# Mutations in a minibinder against a bacterial ribosomal subunit interface protein

The target was a bacterial ribosomal subunit interface protein.

Target sequence: MNVHITGRNLKITPDVRIHIEKNMKKLDYFIDHIYDFKLTLVRQRHIITAEVNINVKKKIIHIFAKTEDIFSVLDMLFDKIEVKLRRYREKLISKRVTPLKESTVEGSASSLQQVEETA

Starting binder sequence: NEERKELKKKIKKEIDELYQLAKEVVKKAREKGIESELAKEVLEIPKNMIIIQDSKEDDIDEEDDRDFLEFYEYSRSRALDIIKKLKEAQ

Predicted starting complex, target first:
Amino acid sequence: MNVHITGRNLKITPDVRIHIEKNMKKLDYFIDHIYDFKLTLVRQRHIITAEVNINVKKKIIHIFAKTEDIFSVLDMLFDKIEVKLRRYREKLISKRVTPLKESTVEGSASSLQQVEETA
Amino acid sequence: NEERKELKKKIKKEIDELYQLAKEVVKKAREKGIESELAKEVLEIPKNMIIIQDSKEDDIDEEDDRDFLEFYEYSRSRALDIIKKLKEAQ
């Protein structure tokens, strides 16, 4: 996993970096699925925004948060990250189980039988 | 569903227009020898908005749509502010 952290109009201090690293441990469960983790922190007056782009297998997960405090925005961001990564993983498990579309063999066979009888 | 698709098309068009405007403003600023973090930032904002919107083309729940709209409005407002500042500086 490649990690890139960028600050705009603010400095990523050692305290902030440590806080990010602590929160990244919440993602250990998903780490095998993450190729890139790009975090950008921006200060605009008294507002701080956090934006992350997480490159997982053939998909980018984007998350955005804003508050007035850099540690609070990071906590909010990582809570949202965990939720989105959990949903991503659940979608992978669902697709792995079956191709659940209308075209299941049993469903298709039933539909064709009805069409043939009415035709 | 049709309302969501029309909103996405409108947003994509507005992002494209914002990007073209940002490029024009930065070009004029560079012609006058103005180099700033604002010029770099204003080009990245609509590029990121396009990339993120393209990554969300699948059907997504209402929470994800609301998060994107908040990001879109914040990003658009920030880009327009920078464009205004760059125009005033030239």

All structures and binding effects described here were predicted by computation, and none was measured experimentally.

Trial 1. K56R, in a binder loop, was expected to make no real difference relative to the starting design, the first incumbent. The lysine had sat near the like charge of target K84. Arginine, also positive, found no lasting partner, and elsewhere binder D67 gained a salt bridge to target K80. The mutation was not kept.

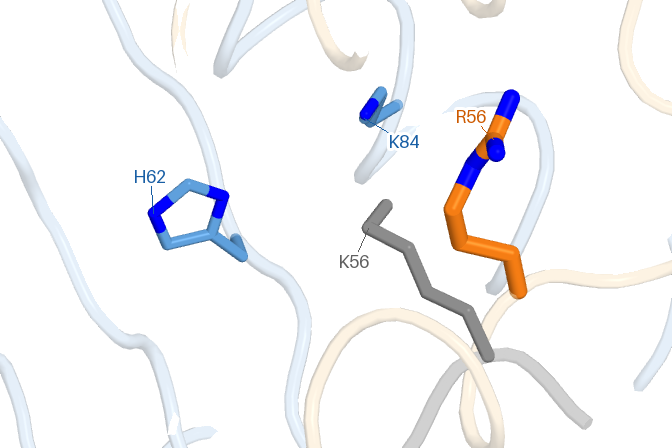
K56R with target H62 and K84; close-ups show the old side chain in gray, the new one in orange and target residues in blue. Only one of the repeated predictions is pictured each time, with dashes for its possible hydrogen bonds; the discussion ignores those that don't recur across predictions.

Trial 2. S55A/R78A, in the binder's second and third helices, was expected to hurt. Binder S55 had only grazed target I60, while R78 had rested against target Q44. With both cut back to alanine, the binder could not be placed reliably on the target. The cost could not be assigned to either mutation alone, and both were dropped.

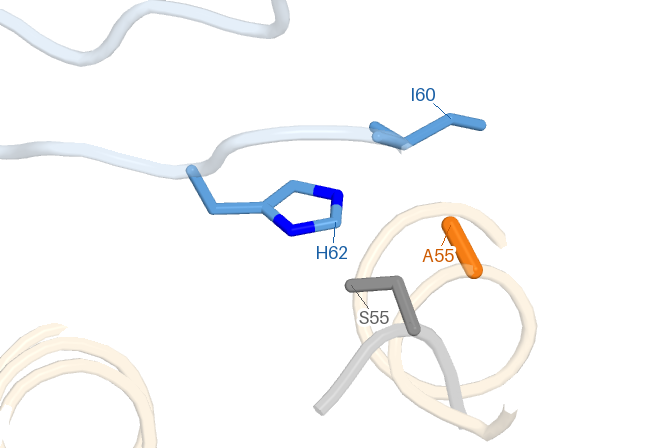
S55A with target I60 and H62.

Trial 3. For I50L/I82E, also in the second and third helices, the expected effect was neutral. Neither position made a consistent contact with the target before or after, which may explain why even a new charge was tolerated. Binder D59 gained a salt bridge to target K91, but the starting design remained the incumbent.

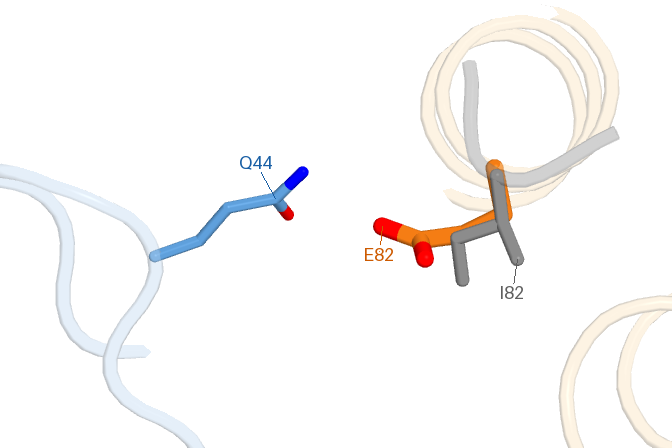
I82E with target Q44.

Trial 4. K56G/Y74N was expected to hurt and was discarded. Binder Y74, on the third helix, had lain against target strand residues T49 and F64, and the variant had no dependable bound arrangement. Asparagine was probably too small and polar to cover that surface as an aromatic ring did. Glycine removed the like charge near target K84 but may also have loosened the loop, so the cause remained unresolved.

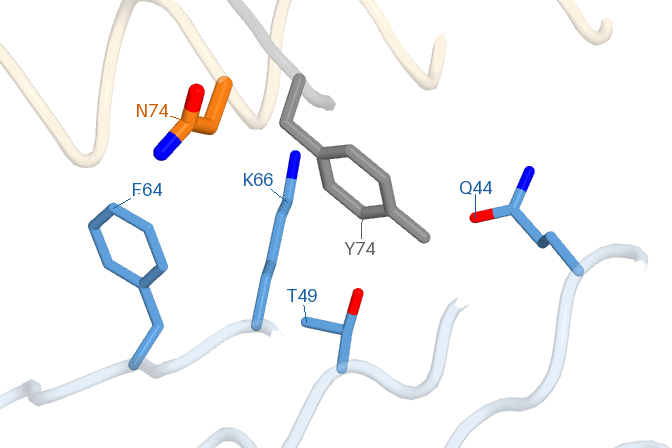
Y74N with target Q44, T49, F64 and K66.

Trial 5. I60E/F71W was expected to help, and the variant became the incumbent. On the third helix, binder F71 had packed against target E51, H62 and F64. Tryptophan, whose larger ring system carries an NH group, kept that packing and added hydrogen bonds to E51 and H62. In the binder loop, I60 had lacked a stable partner, whereas E60 formed a salt bridge with target K84.

The binder also shifted. Its S55 gained a hydrogen bond to the backbone of target I60, and its E57 paired with target K59 and K91, while its E63 and D64 lost salt bridges to target R87 and K84, respectively. Either mutation or the shift could have contributed to the gain.

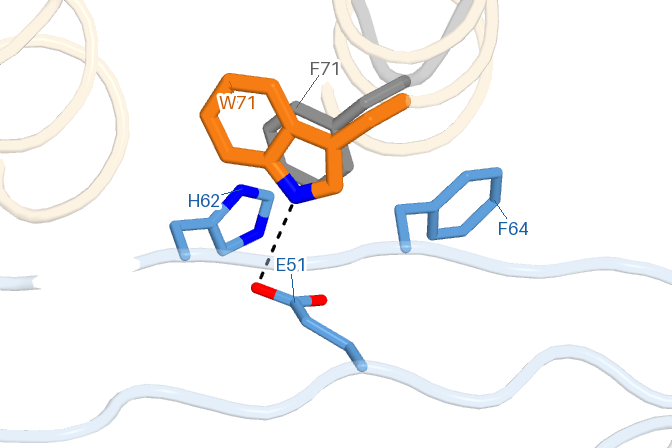
F71W with target E51, H62 and F64.

Trial 6. W71H was expected neither to help nor to hurt, so tryptophan stayed. Histidine still lay against target E51 and F64, but lost the packing with H62 and the hydrogen bonds to E51 and H62. Elsewhere, binder D64 regained target K84, while binder S55 and E63 lost their links to target I60 and K80. A smaller aromatic ring apparently sufficed here, perhaps aided by the restored salt bridge.

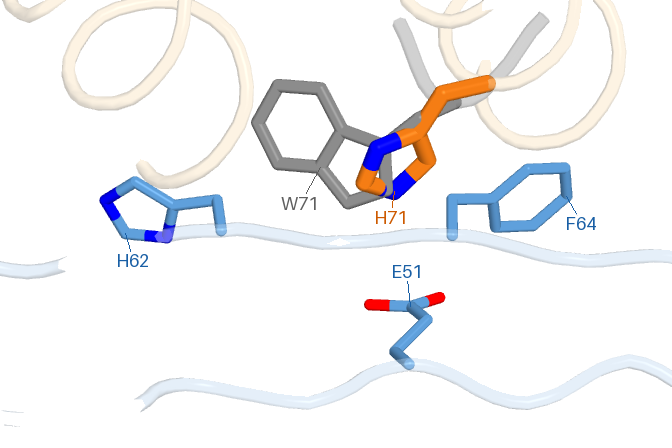
W71H with target E51, H62 and F64.

Trial 7. I51Q/W71Q was expected to hurt badly and was rejected. Binder I51, on the second helix, had leaned on target I60, and W71 had covered target E51, H62 and F64. No reliable complex emerged with the two glutamines. Glutamine can form hydrogen bonds but supplies neither a branched hydrocarbon nor an aromatic face, so lost packing at either site was a plausible cause.

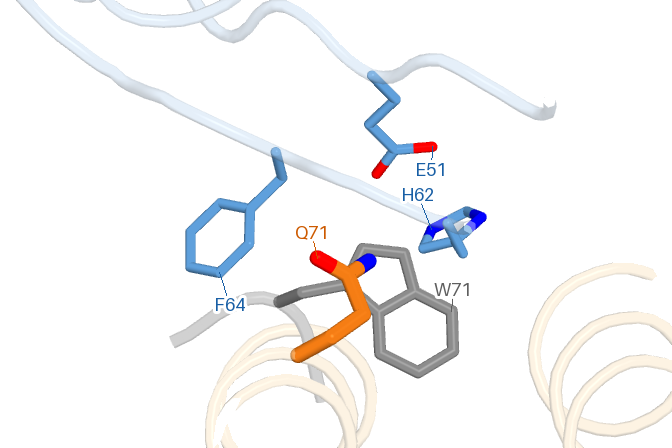
W71Q with target E51, H62 and F64.

Trial 8. I52K, on the second helix, was expected to hurt, and the incumbent stood. The isoleucine had rested on target H62, and with lysine the binder's placement became uncertain. A long, charged side chain was probably a poor substitute for a compact nonpolar one against the histidine ring.

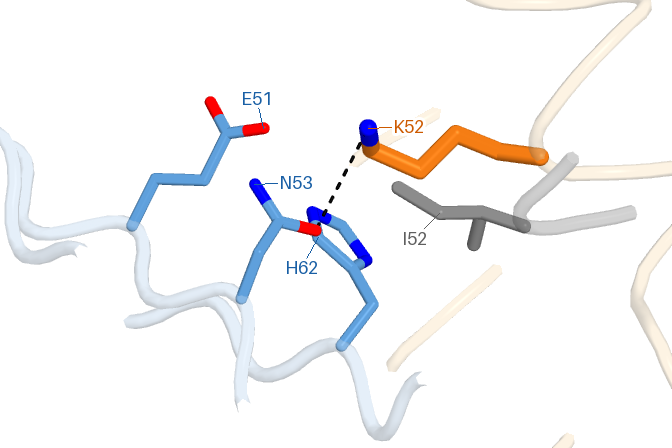
I52K with target E51, N53 and H62.

Trial 9. W71A was expected to hurt severely and was not carried forward. Alanine removed the ring that had spanned target E51, H62 and F64, along with its hydrogen bonding, and the model no longer settled on a bound position. Since histidine had been tolerated without those hydrogen bonds, the missing ring surface was the likelier cause.

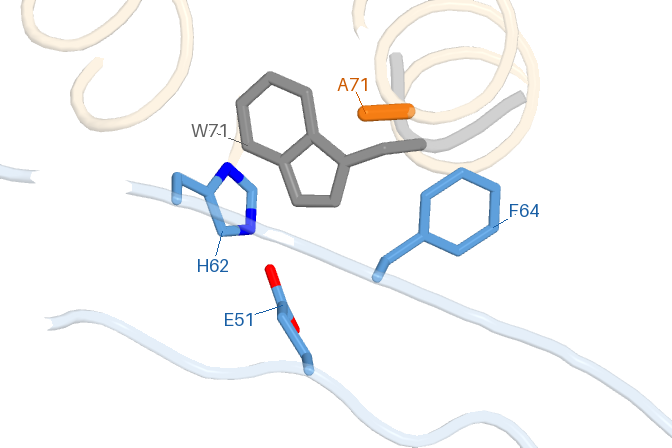
W71A with target E51, H62 and F64.

Trial 10. The pair E41S/D64I was expected to hurt and was set aside. Binder E41, on the second helix, had formed a salt bridge with target R8, and D64, on the third, another with target R87. Neither uncharged replacement held a contact. The binder loop also lost its salt bridges from E57 to target K59 and K91 and from E60 to target K84. This suggested that charge pairing mattered collectively, without showing which mutation cost more.

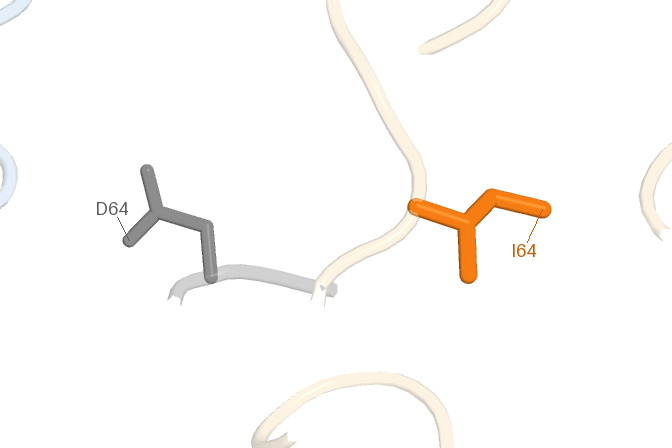
D64I, with the old binder laid onto the new pose and no target residue near enough to be drawn.

Trial 11. I52V was expected to help and joined I60E/F71W in the incumbent. Valine, one carbon smaller than isoleucine, preserved the contact with target H62. One helical turn away, binder N48 gained hydrogen bonds to target E51 and N53, although binder E60 and E63 lost salt bridges to target K84 and K80. The smaller side chain may have let the helix settle where N48 could reach its partners.

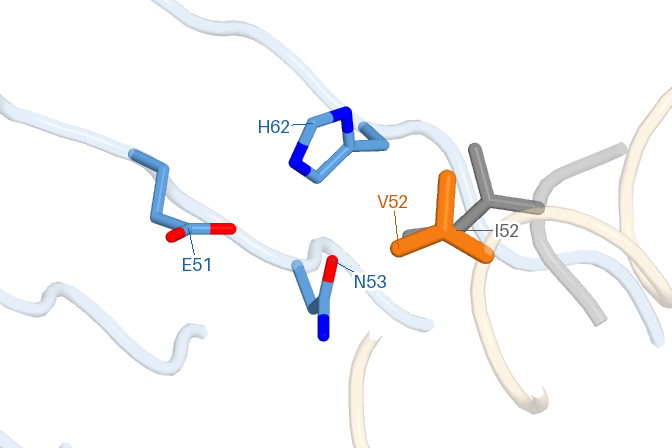
I52V with target E51, N53 and H62.

Trial 12. I51Q/D81P was expected to hurt greatly, and neither mutation was retained. Glutamine still touched target I60 as isoleucine had, and proline gave up only a marginal contact with target Q44. Binder N48 lost its hydrogen bond to target E51. These modest changes hardly accounted for so large an effect. Proline, which lacks a backbone NH, may have disturbed the third helix, but it was not tested alone.

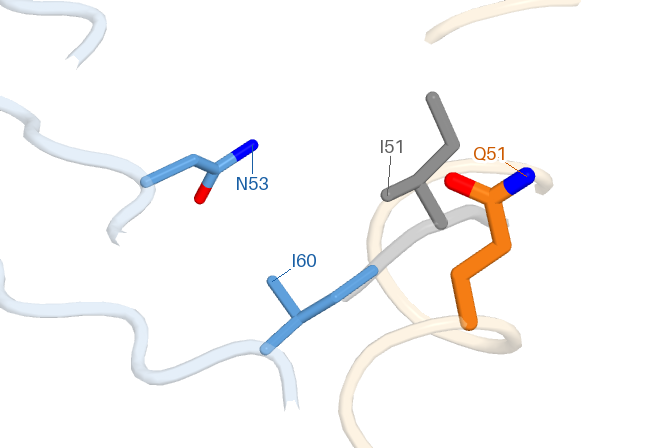
I51Q with target N53 and I60.

Trial 13. N48Q was expected to hurt, so asparagine was retained. Its hydrogen bonds to target E51 and N53 gave way to glancing contacts between glutamine and target E51, N53 and H62. Both side chains end in an amide, which suggested a problem of geometry: the extra methylene probably carried that group out of hydrogen-bonding position.

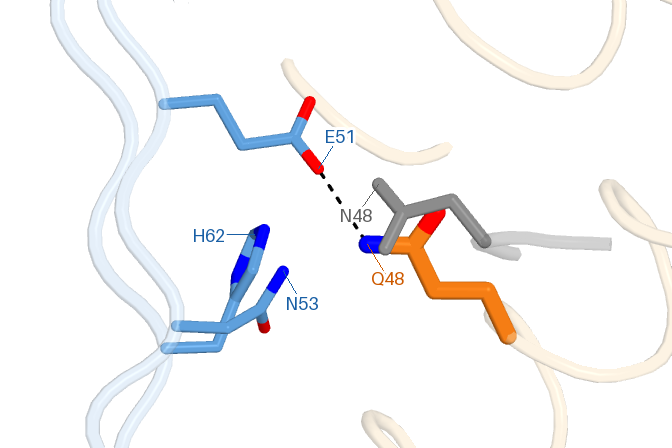
N48Q with target E51, N53 and H62.

Trial 14. V52H was expected to hurt markedly and did not displace the incumbent. Histidine lay against target H62 just as valine had, but binder N48 lost its hydrogen bonds to target E51 and N53. The bulkier, more polar side chain seemed to keep its own contact at the expense of its neighbor's.

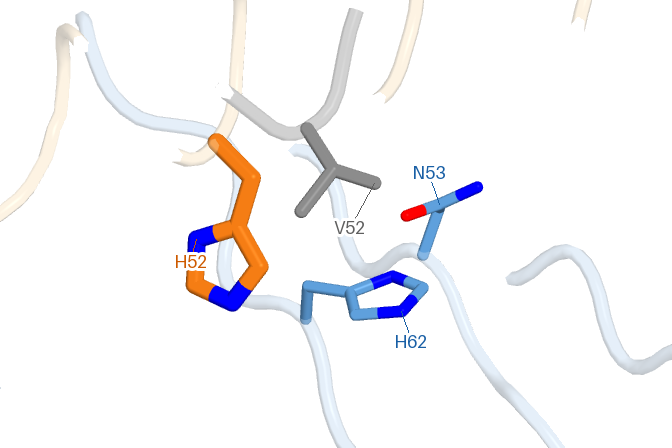
V52H with target N53 and H62.

Trial 15. With V52N, the expected harm was large, and valine stayed. Contact with target H62 persisted, yet binder N48 again lost its bonds to target E51 and N53, and binder E57 lost its salt bridge to target K91. Asparagine is close to valine in size, so bulk alone was an unlikely explanation. Together, the variants suggested that position 52 needed a nonpolar side chain, preferably a compact one.

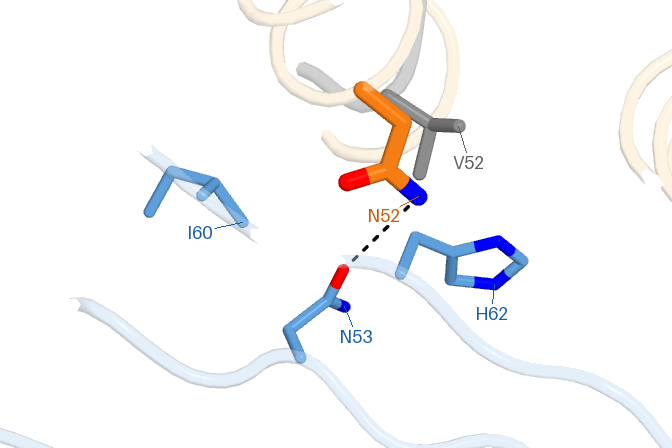
V52N with target N53, I60 and H62.

Trial 16. Y74W was expected to help greatly and was added to the incumbent. Tyrosine had hydrogen-bonded to target T49 and packed against T49 and F64. Tryptophan instead lay across target V42, T49 and K66 and hydrogen-bonded to target Q44. Its broader ring system probably made better use of the nonpolar surface offered by the valine, the threonine methyl group and the hydrocarbon stem of the lysine, while still finding a polar partner.

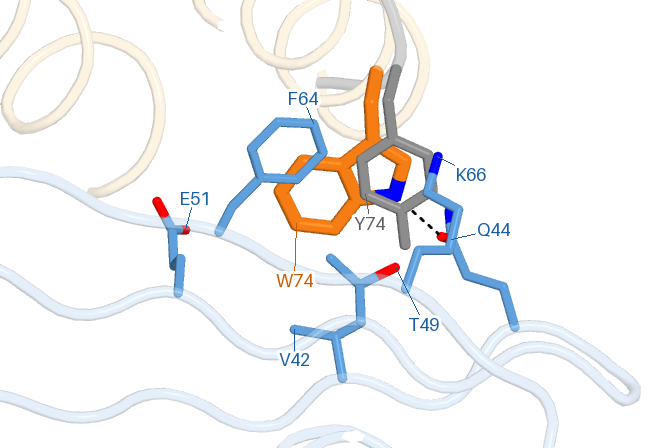
Y74W with target V42, Q44, T49, E51, F64 and K66.

Trial 17. W71F, a return to the starting residue, was expected to hurt and was not adopted. Phenylalanine kept the packing with target H62 and F64 but lost the hydrogen bonds to E51 and H62. A new contact between binder W74 and target F64 did not compensate. This isolated an advantage of tryptophan over phenylalanine in this design. Because histidine had been tolerated in an earlier incumbent without those bonds, the site may have favored a ring with some polarity more than any particular bond.

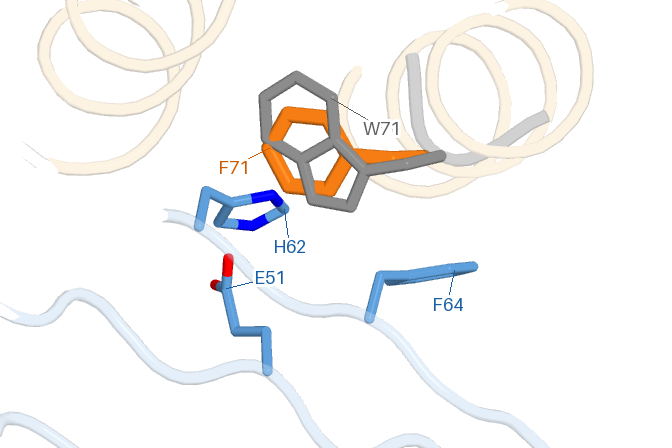
W71F with target E51, H62 and F64.

Trial 18. V52H/W71N was expected to hurt severely, leaving the incumbent in place. Binder V52 and W71 had both pressed on target H62, with W71 also engaging target E51 and F64, and the variant could not be docked with confidence. V52H had already been very costly alone. Losing the ring at position 71 probably mattered too, though its share was not separable.

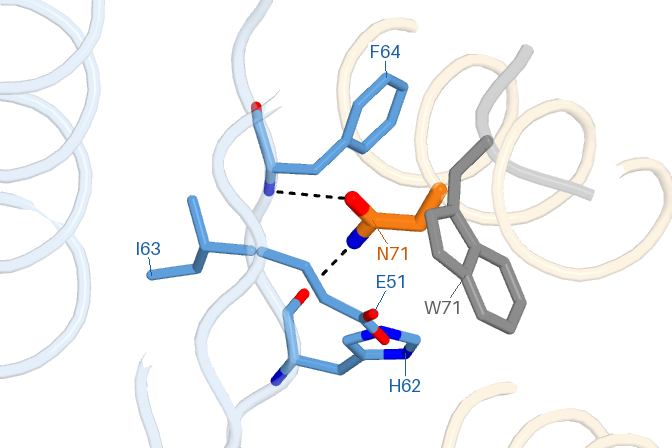
W71N with target E51, H62, I63 and F64.

Trial 19. W74Q/R78F was expected to hurt badly and was discarded. Binder W74 had covered target V42, T49 and K66 and bonded to target Q44, while binder R78 had also touched V42. The variant yielded no trustworthy bound structure. Loss of the aromatic surface at position 74 was a plausible cause, but, as in trial 4, a second mutation prevented a firm assignment.

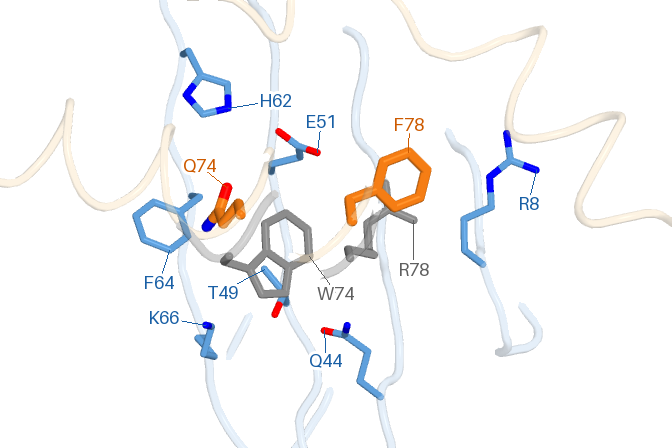
W74Q/R78F, with the variant laid onto the earlier design's pose, alongside target R8, Q44, T49, E51, H62, F64 and K66.

The best design was the incumbent from trial 16, carrying I52V/I60E/F71W/Y74W. It was predicted to bind far better than the starting design, and its interface was modeled with confidence.

Final binder sequence: NEERKELKKKIKKEIDELYQLAKEVVKKAREKGIESELAKEVLEIPKNMIIVQDSKEDDEDEEDDRDFLEWYEWSRSRALDIIKKLKEAQ

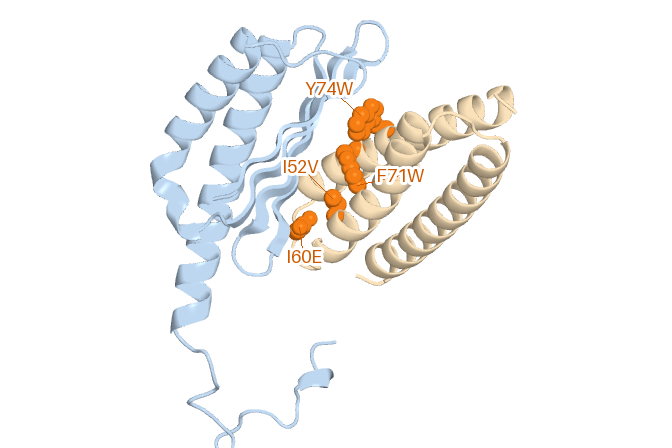
The whole final complex, with the target in pale blue, the binder in pale orange and side chains that differ from the start as orange spheres.

Overall, the predictions favored a binder that laid two aromatic side chains from its third helix across the target's strands. Position 71, facing target E51, H62 and F64, did best with a ring bearing a polar nitrogen: tryptophan outperformed phenylalanine, and histidine matched tryptophan in the one design where it was tried. At position 74, facing target V42, Q44, T49 and K66, tryptophan was strongly preferred to tyrosine.

On the second helix, the predictions favored a compact nonpolar valine at position 52 against target H62, and the short amide of asparagine at position 48 for hydrogen bonds to target E51 and N53. Binder I51 and S55 met target I60, and binder R78 met target V42, though none was varied alone. Acidic residues completed the modeled interface: binder E41 and E44 met target R8, while binder E57, D59, D61 and D64 paired with the basic group of target K59, K84, R87 and K91. Binder E60 held no lasting contact in the final model, and its own value was not established.

The predictions argued against polar or charged residues at position 52, a longer amide at position 48 and removal of the ring at position 71. On the weaker evidence of paired mutations, they also disfavored losing the ring at position 74, removing interface acids and placing proline in the third helix.